User: The target is a type II toxin-antitoxin system HicB family antitoxin from Negativicutes: MEKMAYPVIFEKENDGYFVTVPDLNINTQGENLPEAIMMARDLISLYILDNEEEGKKIALPNTVKFELSKGAILSYVDIDMASYRKKYGSKTVKKNCTIPAWLNNKAEELNINFSKTLQEALMKKIS

The starting design is an antibody Fv: VH: EVQLQQSGAELVRPGALVKLSCKASGFTFTRYRIHWVKQRPEQGLELIGWIQLTRDEKIYDPKFQDKASITADTSSNTAYLQLSSLTSEDTAVYYCARQAGFFKLYWGQGTTLTVSS VL: DIKMTQSPSSMSASLGESVTITCKASRDIYDHVSWYQQKPWKSPKTLIYYTDKLKDGVPSRFSGSGSGQDYSLTISSLESDDTATYYCLQYLRTPPTFGSGTKLELK

Here is the predicted structure of the unmutated complex.
Amino acid sequence: MEKMAYPVIFEKENDGYFVTVPDLNINTQGENLPEAIMMARDLISLYILDNEEEGKKIALPNTVKFELSKGAILSYVDIDMASYRKKYGSKTVKKNCTIPAWLNNKAEELNINFSKTLQEALMKKIS
Amino acid sequence: EVQLQQSGAELVRPGALVKLSCKASGFTFTRYRIHWVKQRPEQGLELIGWIQLTRDEKIYDPKFQDKASITADTSSNTAYLQLSSLTSEDTAVYYCARQAGFFKLYWGQGTTLTVSS
Amino acid sequence: DIKMTQSPSSMSASLGESVTITCKASRDIYDHVSWYQQKPWKSPKTLIYYTDKLKDGVPSRFSGSGSGQDYSLTISSLESDDTATYYCLQYLRTPPTFGSGTKLELK
Repeated sequence: MEKMAYPVIFEKENDGYFVTVPDLNINTQGENLPEAIMMARDLISLYILDNEEEGKKIALPNTVKFELSKGAILSYVDIDMASYRKKYGSKTVKKNCTIPAWLNNKAEELNINFSKTLQEALMKKIS
Repeated sequence: EVQLQQSGAELVRPGALVKLSCKASGFTFTRYRIHWVKQRPEQGLELIGWIQLTRDEKIYDPKFQDKASITADTSSNTAYLQLSSLTSEDTAVYYCARQAGFFKLYWGQGTTLTVSS
Repeated sequence: DIKMTQSPSSMSASLGESVTITCKASRDIYDHVSWYQQKPWKSPKTLIYYTDKLKDGVPSRFSGSGSGQDYSLTISSLESDDTATYYCLQYLRTPPTFGSGTKLELK
């Protein structure tokens, strides 16, 4: 699931907003509401990325009841993991792998770009 | 106004134990990460670790796990850094800092610790 | 741990000049970098957060840029008040780690 929306609770404080994401049990802050919303999106996206790198499961958005303090704002914050990875995924790494010699020879004969082909195949499998 | 008031300078002997304090005001103490940062003379900044009470969270840089203990007292809105088995390498200025979003830091004035025989 | 390699370690520049300080992370940090200024005998203060966002009250002659592993702080139109040591910090992974600092002196 590459696109999601999590419920987020924004509580006004003296110097900004305290931000809570109940489904994930994480929090952050912003000094004004636009920053708090941006922090929520970054926090959730990074939390998802971290847990994916560790092979952990991520709680999907499923909280429907909220105990809100007076004046708290409840809003859904959209997450687009494909866009998040594209924005930050320009770095390449080297991977050592093996393939059958006949496949290598055919691929070289056809001038196939190994790195591009591998990247496209992996992208298809994670979508 | 966010303020972090740190305890005064300390002069201690090697092998001793010291407890530095950082009194917070102007924000909800339990909701923010309070960091401790070490700066040796003429050297850079090293993050020791932090505490955030609403998450029941204490995190240490591995280099400091056997050196430092971070605690807090909600009744006085004070964070503490305890340093044990002091050596000359512990001579430094120690800062506390409150983290806001995007790792914006609001710093205390620093506490100078001198470890001298 | 993510290593932040900051350069140069020191520099001298004249009033009105432009200087650039760089930090290279040992892996992608997805723009999770902040920059701090520490004047002699003072506590550090935040200048730039999230790569290029200017903290309130910081003059617009300070700017940040970068992506992936490579990040920069640029100070245009240097003023005498800019004499300080500048640090980058990555906060993508625990533990957050500082660069080694760049000492800037005005001629």

How does it sit on the target?

Advisor: VH meets the acidic target residues Glu11, Glu13, Asp15 and Glu31 and a strand carrying Asn27 and Gln29. CDR-H3 and VL share the target's helical face from Glu35 to Glu53, and VL also reaches target Tyr88. Numbering runs sequentially along each chain, not by an antibody scheme. All structures and binding outcomes here are computed predictions, not measurements.

User: VL Tyr50 hydrogen-bonds to target Asp42 and Tyr88. Does Tyr50 to Phe lose or gain affinity against this starting template?

Advisor: Neither, by prediction. Without the hydroxyl, both bonds go, but VL Asp31 picks up a bond to target Tyr88, which may compensate.

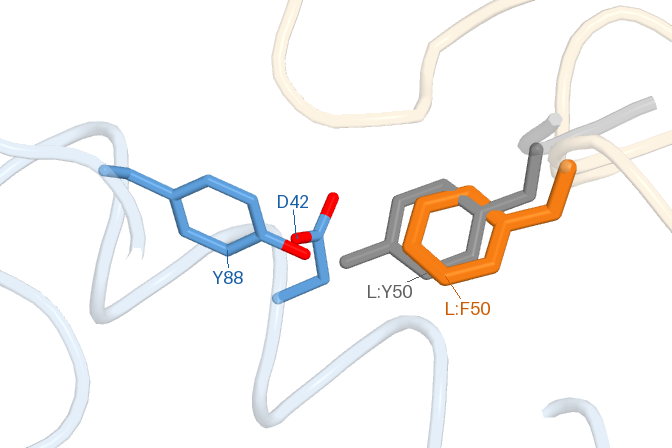
VL Tyr50 to Phe beside target Asp42 and Tyr88, with the old side chain gray, the new one orange and target residues blue. Here and below, any dashes link polar atoms that lie close in one sampled model; only those that persist from model to model count as bonds in the text.

User: VH Ala100 grazes target Gln29, while VH Phe102 rests against target Glu35, Met38, Met39 and Asp42. Could Ala100 to Ser with Phe102 to Tyr cost some grip?

Advisor: No, the predicted grip stays as before. Serine still skims Gln29, and tyrosine keeps Glu35 and Met39, suggesting that the retained ring fills enough of the site.

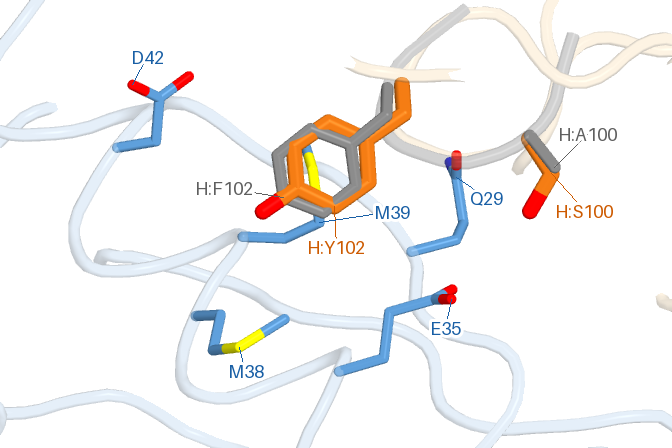
VH Ala100 to Ser and Phe102 to Tyr, with target Gln29, Glu35, Met38, Met39 and Asp42.

User: VL Asp31 lies against target Tyr88, which VL Tyr50 bonds along with target Asp42. With Asp31 to Asn and Tyr50 to Ile, would binding suffer?

Advisor: No, it is expected to hold steady. Asparagine stays on Tyr88, while isoleucine makes no lasting contact. New contacts, from VL Asp28 to target Ser90 and VL Tyr30 to target Tyr84, may offset the losses.

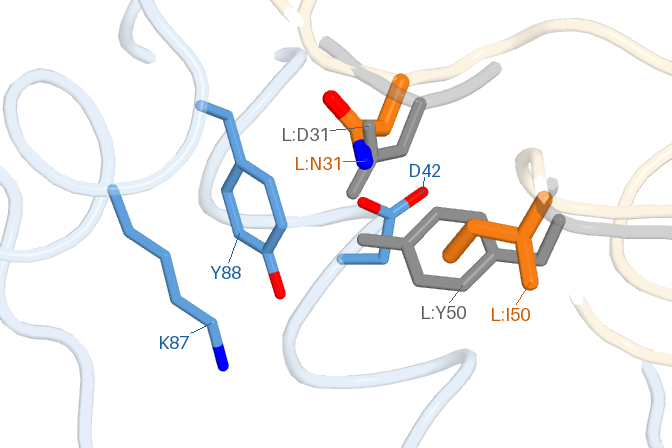
VL Asp31 to Asn and Tyr50 to Ile, with target Asp42, Lys87 and Tyr88.

User: Gain, loss or no change from VH Phe102 to Val, replacing the ring that sits on target Met38 and Met39?

Advisor: A predicted loss. Valine only brushes target Thr28 and Leu43. VH Phe103 takes up target Met39, but the bond from VH Gln52 to target Asn27 and the salt bridge from VL Arg93 to target Glu53 disappear. Valine is probably too small to cover this helix surface.

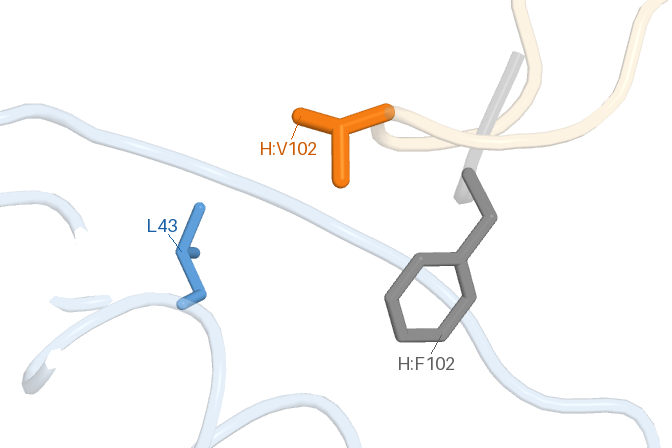
VH Phe102 to Val near target Leu43, with the old binder laid onto the new pose.

User: Give a verdict on VH Ala100 to Asn, where alanine just reaches target Gln29: tighter, looser or the same?

Advisor: Tighter in the model, so this mutant becomes the template. Asparagine lightly touches target Gln29, Gly30, Glu31 and Glu35, and the VH Gly101 backbone bonds to Gln29. That bond also appears in the neutral mutant containing VH Ser100, so it hardly explains the gain alone. A longer polar side chain may better suit this polar patch.

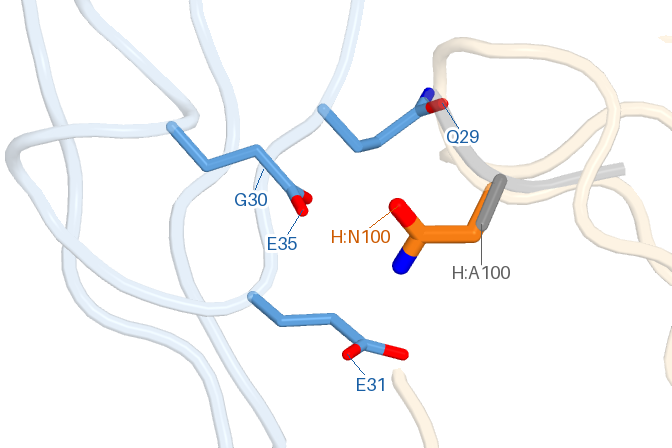
VH Ala100 to Asn, with target Gln29, Gly30, Glu31 and Glu35.

User: VL Lys53 leans on target Met38, and VL Leu92 on target Leu46. What's the verdict on Lys53 to Asn with Leu92 to Ile?

Advisor: Indifferent, with no real change predicted. Asparagine lets go of Met38 and the VH Gly101 bond drops out, while isoleucine keeps Leu46. The lysine contact seems dispensable here.

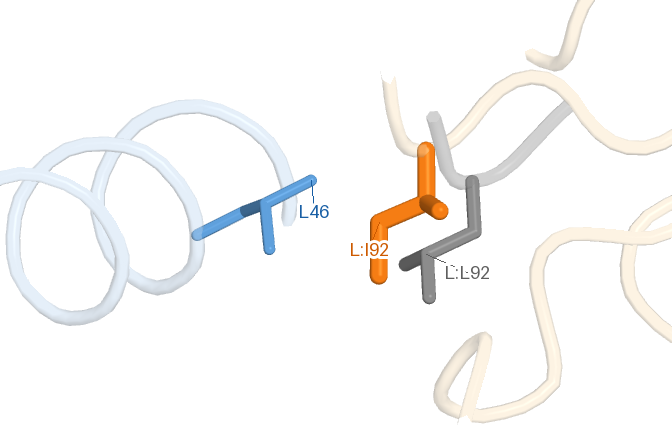
VL Leu92 to Ile beside target Leu46.

User: VL Asp56 sits near the like-charged target Glu31. Does Asp56 to Tyr lose or gain affinity?

Advisor: Predicted affinity stays about level. Tyrosine removes the charge but finds no stable partner. The repulsion is probably weak, perhaps screened by water.

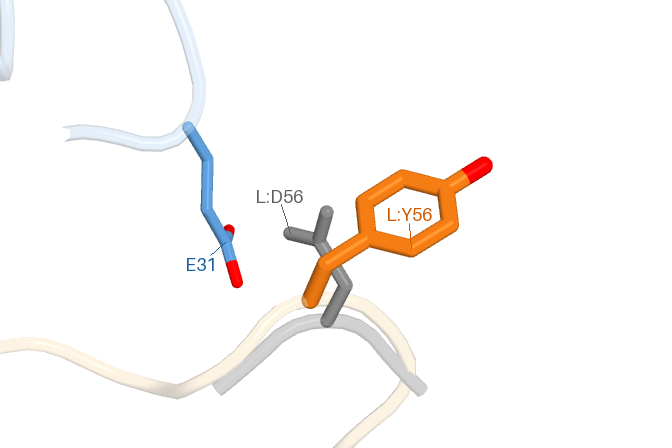
VL Asp56 to Tyr, with target Glu31.

User: VH Gly26 skims target Asn14, and VL Asp28 skims target Tyr88 and Gly89. Could Gly26 to Lys with Asp28 to Phe cost some grip?

Advisor: Yes, the modelled grip loosens. Lysine holds nothing steadily, although phenylalanine lies against target Lys91. The contacts don't explain the loss. Glycine may allow a backbone shape that lysine resists, but either mutation could be responsible.

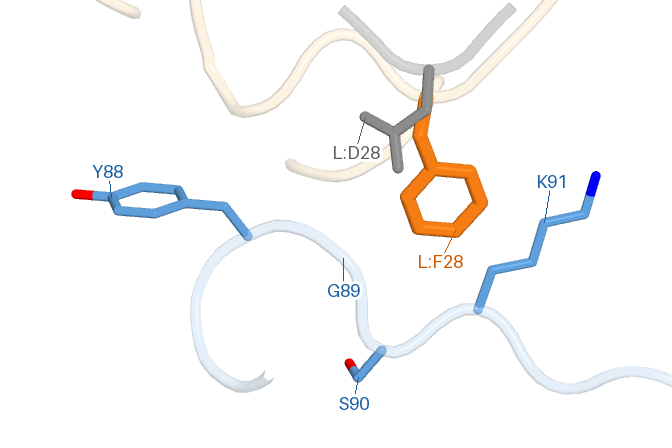
VL Asp28 to Phe, with target Tyr88, Gly89, Ser90 and Lys91.

User: The VH Gly101 backbone bonds to target Gln29, and the framework residue VL Tyr49 to target Glu35. With Gly101 to Ile and Tyr49 to Lys, would binding suffer?

Advisor: Yes, predicted binding suffers badly. No reliable bound arrangement emerges, so new contacts can't be read. A branched side chain may crowd the target strand where glycine fits, though losing the tyrosine could matter too.

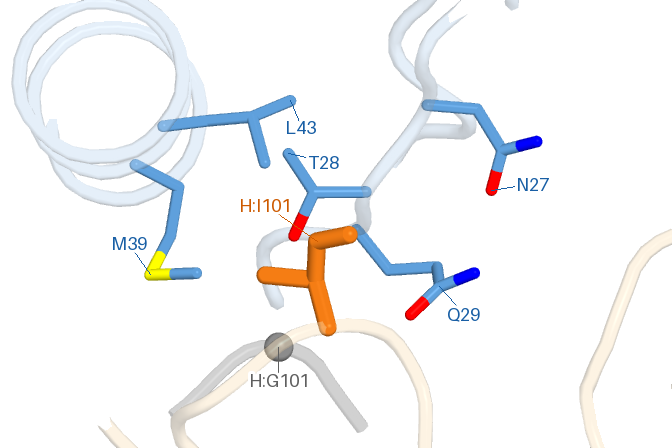
VH Gly101 to Ile laid onto the template's pose, with target Asn27, Thr28, Gln29, Met39 and Leu43.

User: VL Asp28 lightly meets target Tyr88 and Gly89, and VL Arg93 forms salt bridges with target Asp50 and Glu53. Gain, loss or no change from Asp28 to Arg with Arg93 to Asn?

Advisor: A large predicted loss. The new arginine bonds to target Ser90, but asparagine engages neither acid, and VH Arg31 loses its backbone bond to target Gln29. Removing the positive charge opposite the two acids is the likeliest cause, though it isn't isolated.

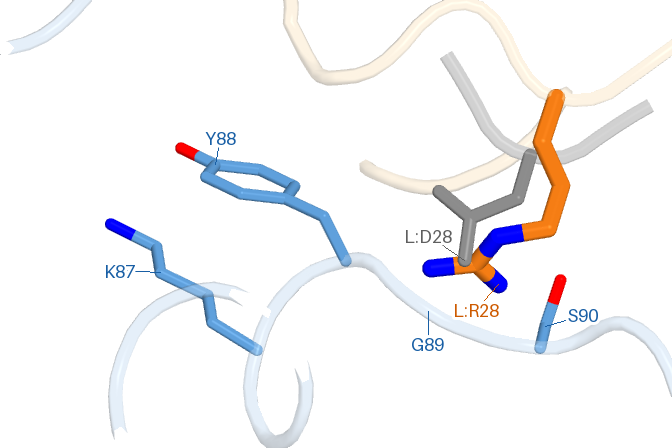
VL Asp28 to Arg, with target Lys87, Tyr88, Gly89 and Ser90.

User: VH Arg31 pairs with target Glu11 and Glu13, rests on target Phe18 and bonds through its backbone to target Gln29. Is Arg31 to Ser tighter, looser or the same?

Advisor: Far looser by prediction, with no trustworthy placement on the target. As a single mutation, it shows that this arginine matters, probably because serine has neither the charge nor the reach to hold both glutamates.

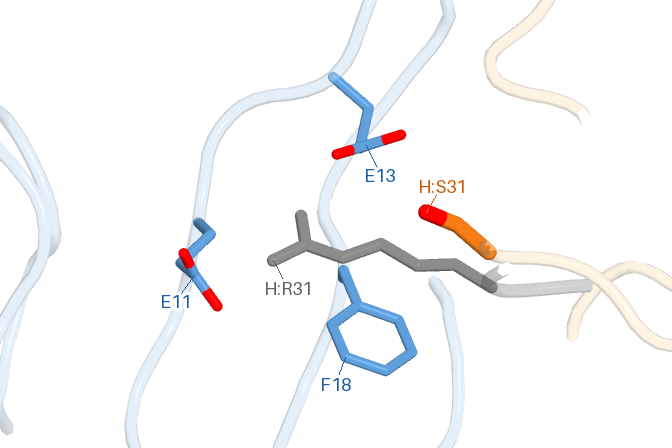
VH Arg31 to Ser laid onto the template's pose, with target Glu11, Glu13 and Phe18.

User: VL Tyr30 sits against target Tyr88, and VL Arg93 bridges target Asp50 and Glu53. What's the verdict on Tyr30 to His with Arg93 to Lys?

Advisor: Favorable, with stronger predicted binding, and both mutations join the template. Histidine stays against Tyr88 and bonds to its backbone, while lysine keeps the Asp50 bridge. VL Asp28 and Asp31 add bonds to target Ser90 and Tyr88, respectively. The pair plausibly enriches the polar network while preserving the charge, but neither earns the credit alone.

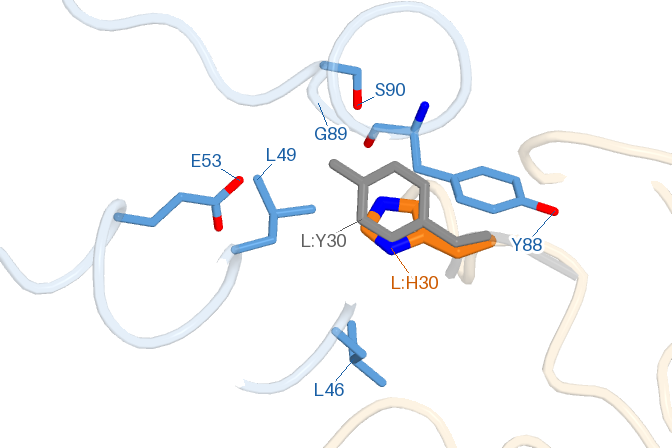
VL Tyr30 to His, with target Leu46, Leu49, Glu53, Tyr88, Gly89 and Ser90.

User: The VH Gly26 backbone now bonds to target Asn14, and VL Tyr50 to target Asp42 and Tyr88. Does Gly26 to Ser with Tyr50 to Phe lose or gain affinity?

Advisor: It loses predicted affinity. Serine only grazes Asn14, and phenylalanine touches Asp42 without either hydrogen bond. Tyr50 to Phe alone is neutral on the starting design, so suspicion falls on replacing the glycine, although the template differs.

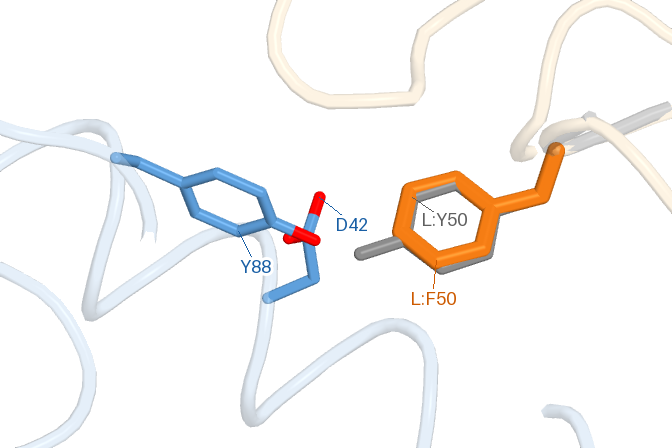
VL Tyr50 to Phe, with target Asp42 and Tyr88.

User: Could VL Leu92 to Val, shortening the side chain on target Leu46, cost some grip?

Advisor: No, the computed grip is about the same. Valine still reaches Leu46, as isoleucine does, so this spot appears to accept several aliphatic shapes. The template keeps leucine.

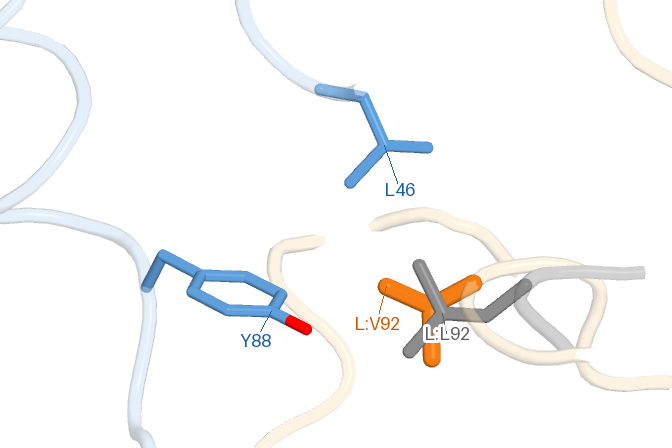
VL Leu92 to Val, with target Leu46 and Tyr88.

User: VH Thr54 brushes target Asn27, while VH Arg55 lies against it and bonds to the backbone of target Asn25. With Thr54 to Val and Arg55 to Gln, would binding suffer?

Advisor: No, it is predicted to improve, and this mutant becomes the template. Glutamine keeps both contacts and adds a hydrogen bond to Asn27, while valine lightly touches target Phe18 and Asn27. A neutral amide, able to donate and accept bonds, may suit this uncharged strand segment, though valine could contribute.

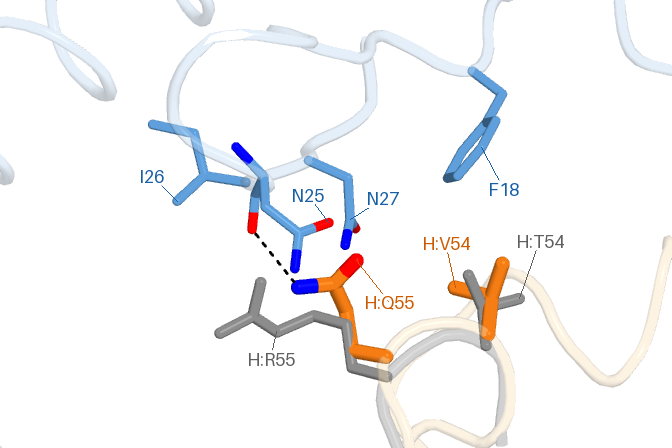
VH Thr54 to Val and Arg55 to Gln, with target Phe18, Asn25, Ile26 and Asn27.

User: VH Arg31 bridges target Glu11 and Glu13, and VH Tyr106 bonds to target Glu31. Gain, loss or no change from Arg31 to Thr with Tyr106 to Arg?

Advisor: A large computed loss. Threonine bonds to Glu13 and keeps target Phe18 and Gln29, but both salt bridges vanish, and the new arginine finds no lasting partner. VH Gly26, Thr28 and Gln55 each lose a bond too. This fits a need for positive charge at VH position 31, as the serine mutant suggests, though replacing Tyr106 may add to the damage.

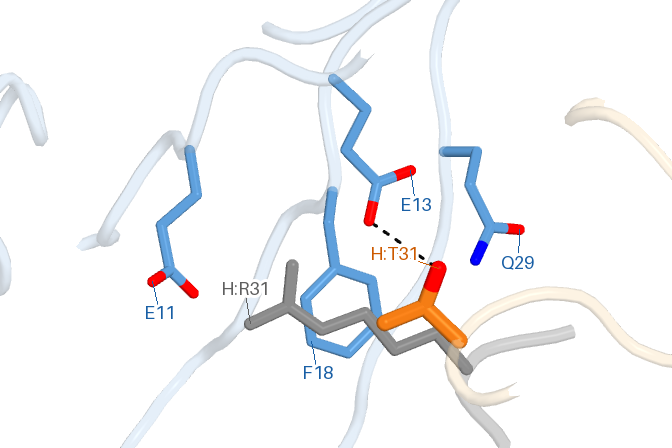
VH Arg31 to Thr, with target Glu11, Glu13, Phe18 and Gln29.

User: Which design comes out best overall?

Advisor: The one carrying VH Thr54 to Val, Arg55 to Gln and Ala100 to Asn, with VL Tyr30 to His and Arg93 to Lys: VH: EVQLQQSGAELVRPGALVKLSCKASGFTFTRYRIHWVKQRPEQGLELIGWIQLVQDEKIYDPKFQDKASITADTSSNTAYLQLSSLTSEDTAVYYCARQNGFFKLYWGQGTTLTVSS VL: DIKMTQSPSSMSASLGESVTITCKASRDIHDHVSWYQQKPWKSPKTLIYYTDKLKDGVPSRFSGSGSGQDYSLTISSLESDDTATYYCLQYLKTPPTFGSGTKLELK

Its predicted binding is far better than the starting design's, and its interface is modelled with confidence. In this complex VL Lys93 reaches both target Asp50 and Glu53, while VL His30 rests on target Lys87 and Tyr88 without the backbone bond.

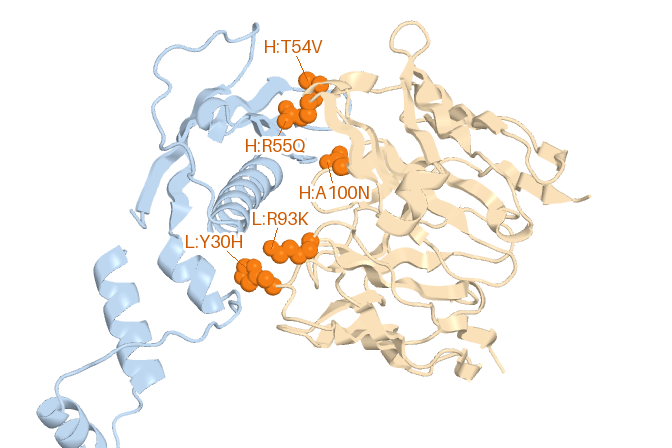
The whole final complex, with the target pale blue, the binder pale orange and side chains that differ from the start as orange spheres.

User: What does this target want from a binder?

Advisor: The predictions favor positive side chains facing its acids: arginine at VH 31 for target Glu11 and Glu13, and lysine or arginine at VL 93 for target Asp50 and Glu53. VH Arg98 and Lys104 also form salt bridges, though no mutant tests them. VH 102 does best with an aromatic ring over target Met39.

Along the target's Asn27 to Gly30 strand, they favor asparagine at VH 100 and glutamine at VH 55 paired with valine at VH 54. Near target Tyr88, they favor histidine at VL 30, seen only together with VL Lys93. VL 92 accepts leucine, isoleucine or valine, and VL 50, 53 and 56 show some tolerance.

They argue against removing the charge at VH 31 or VL 93, against shrinking VH 102 and, on the less certain evidence of paired mutations, against replacing VH Gly26, VH Gly101, VH Tyr106 or VL Tyr49.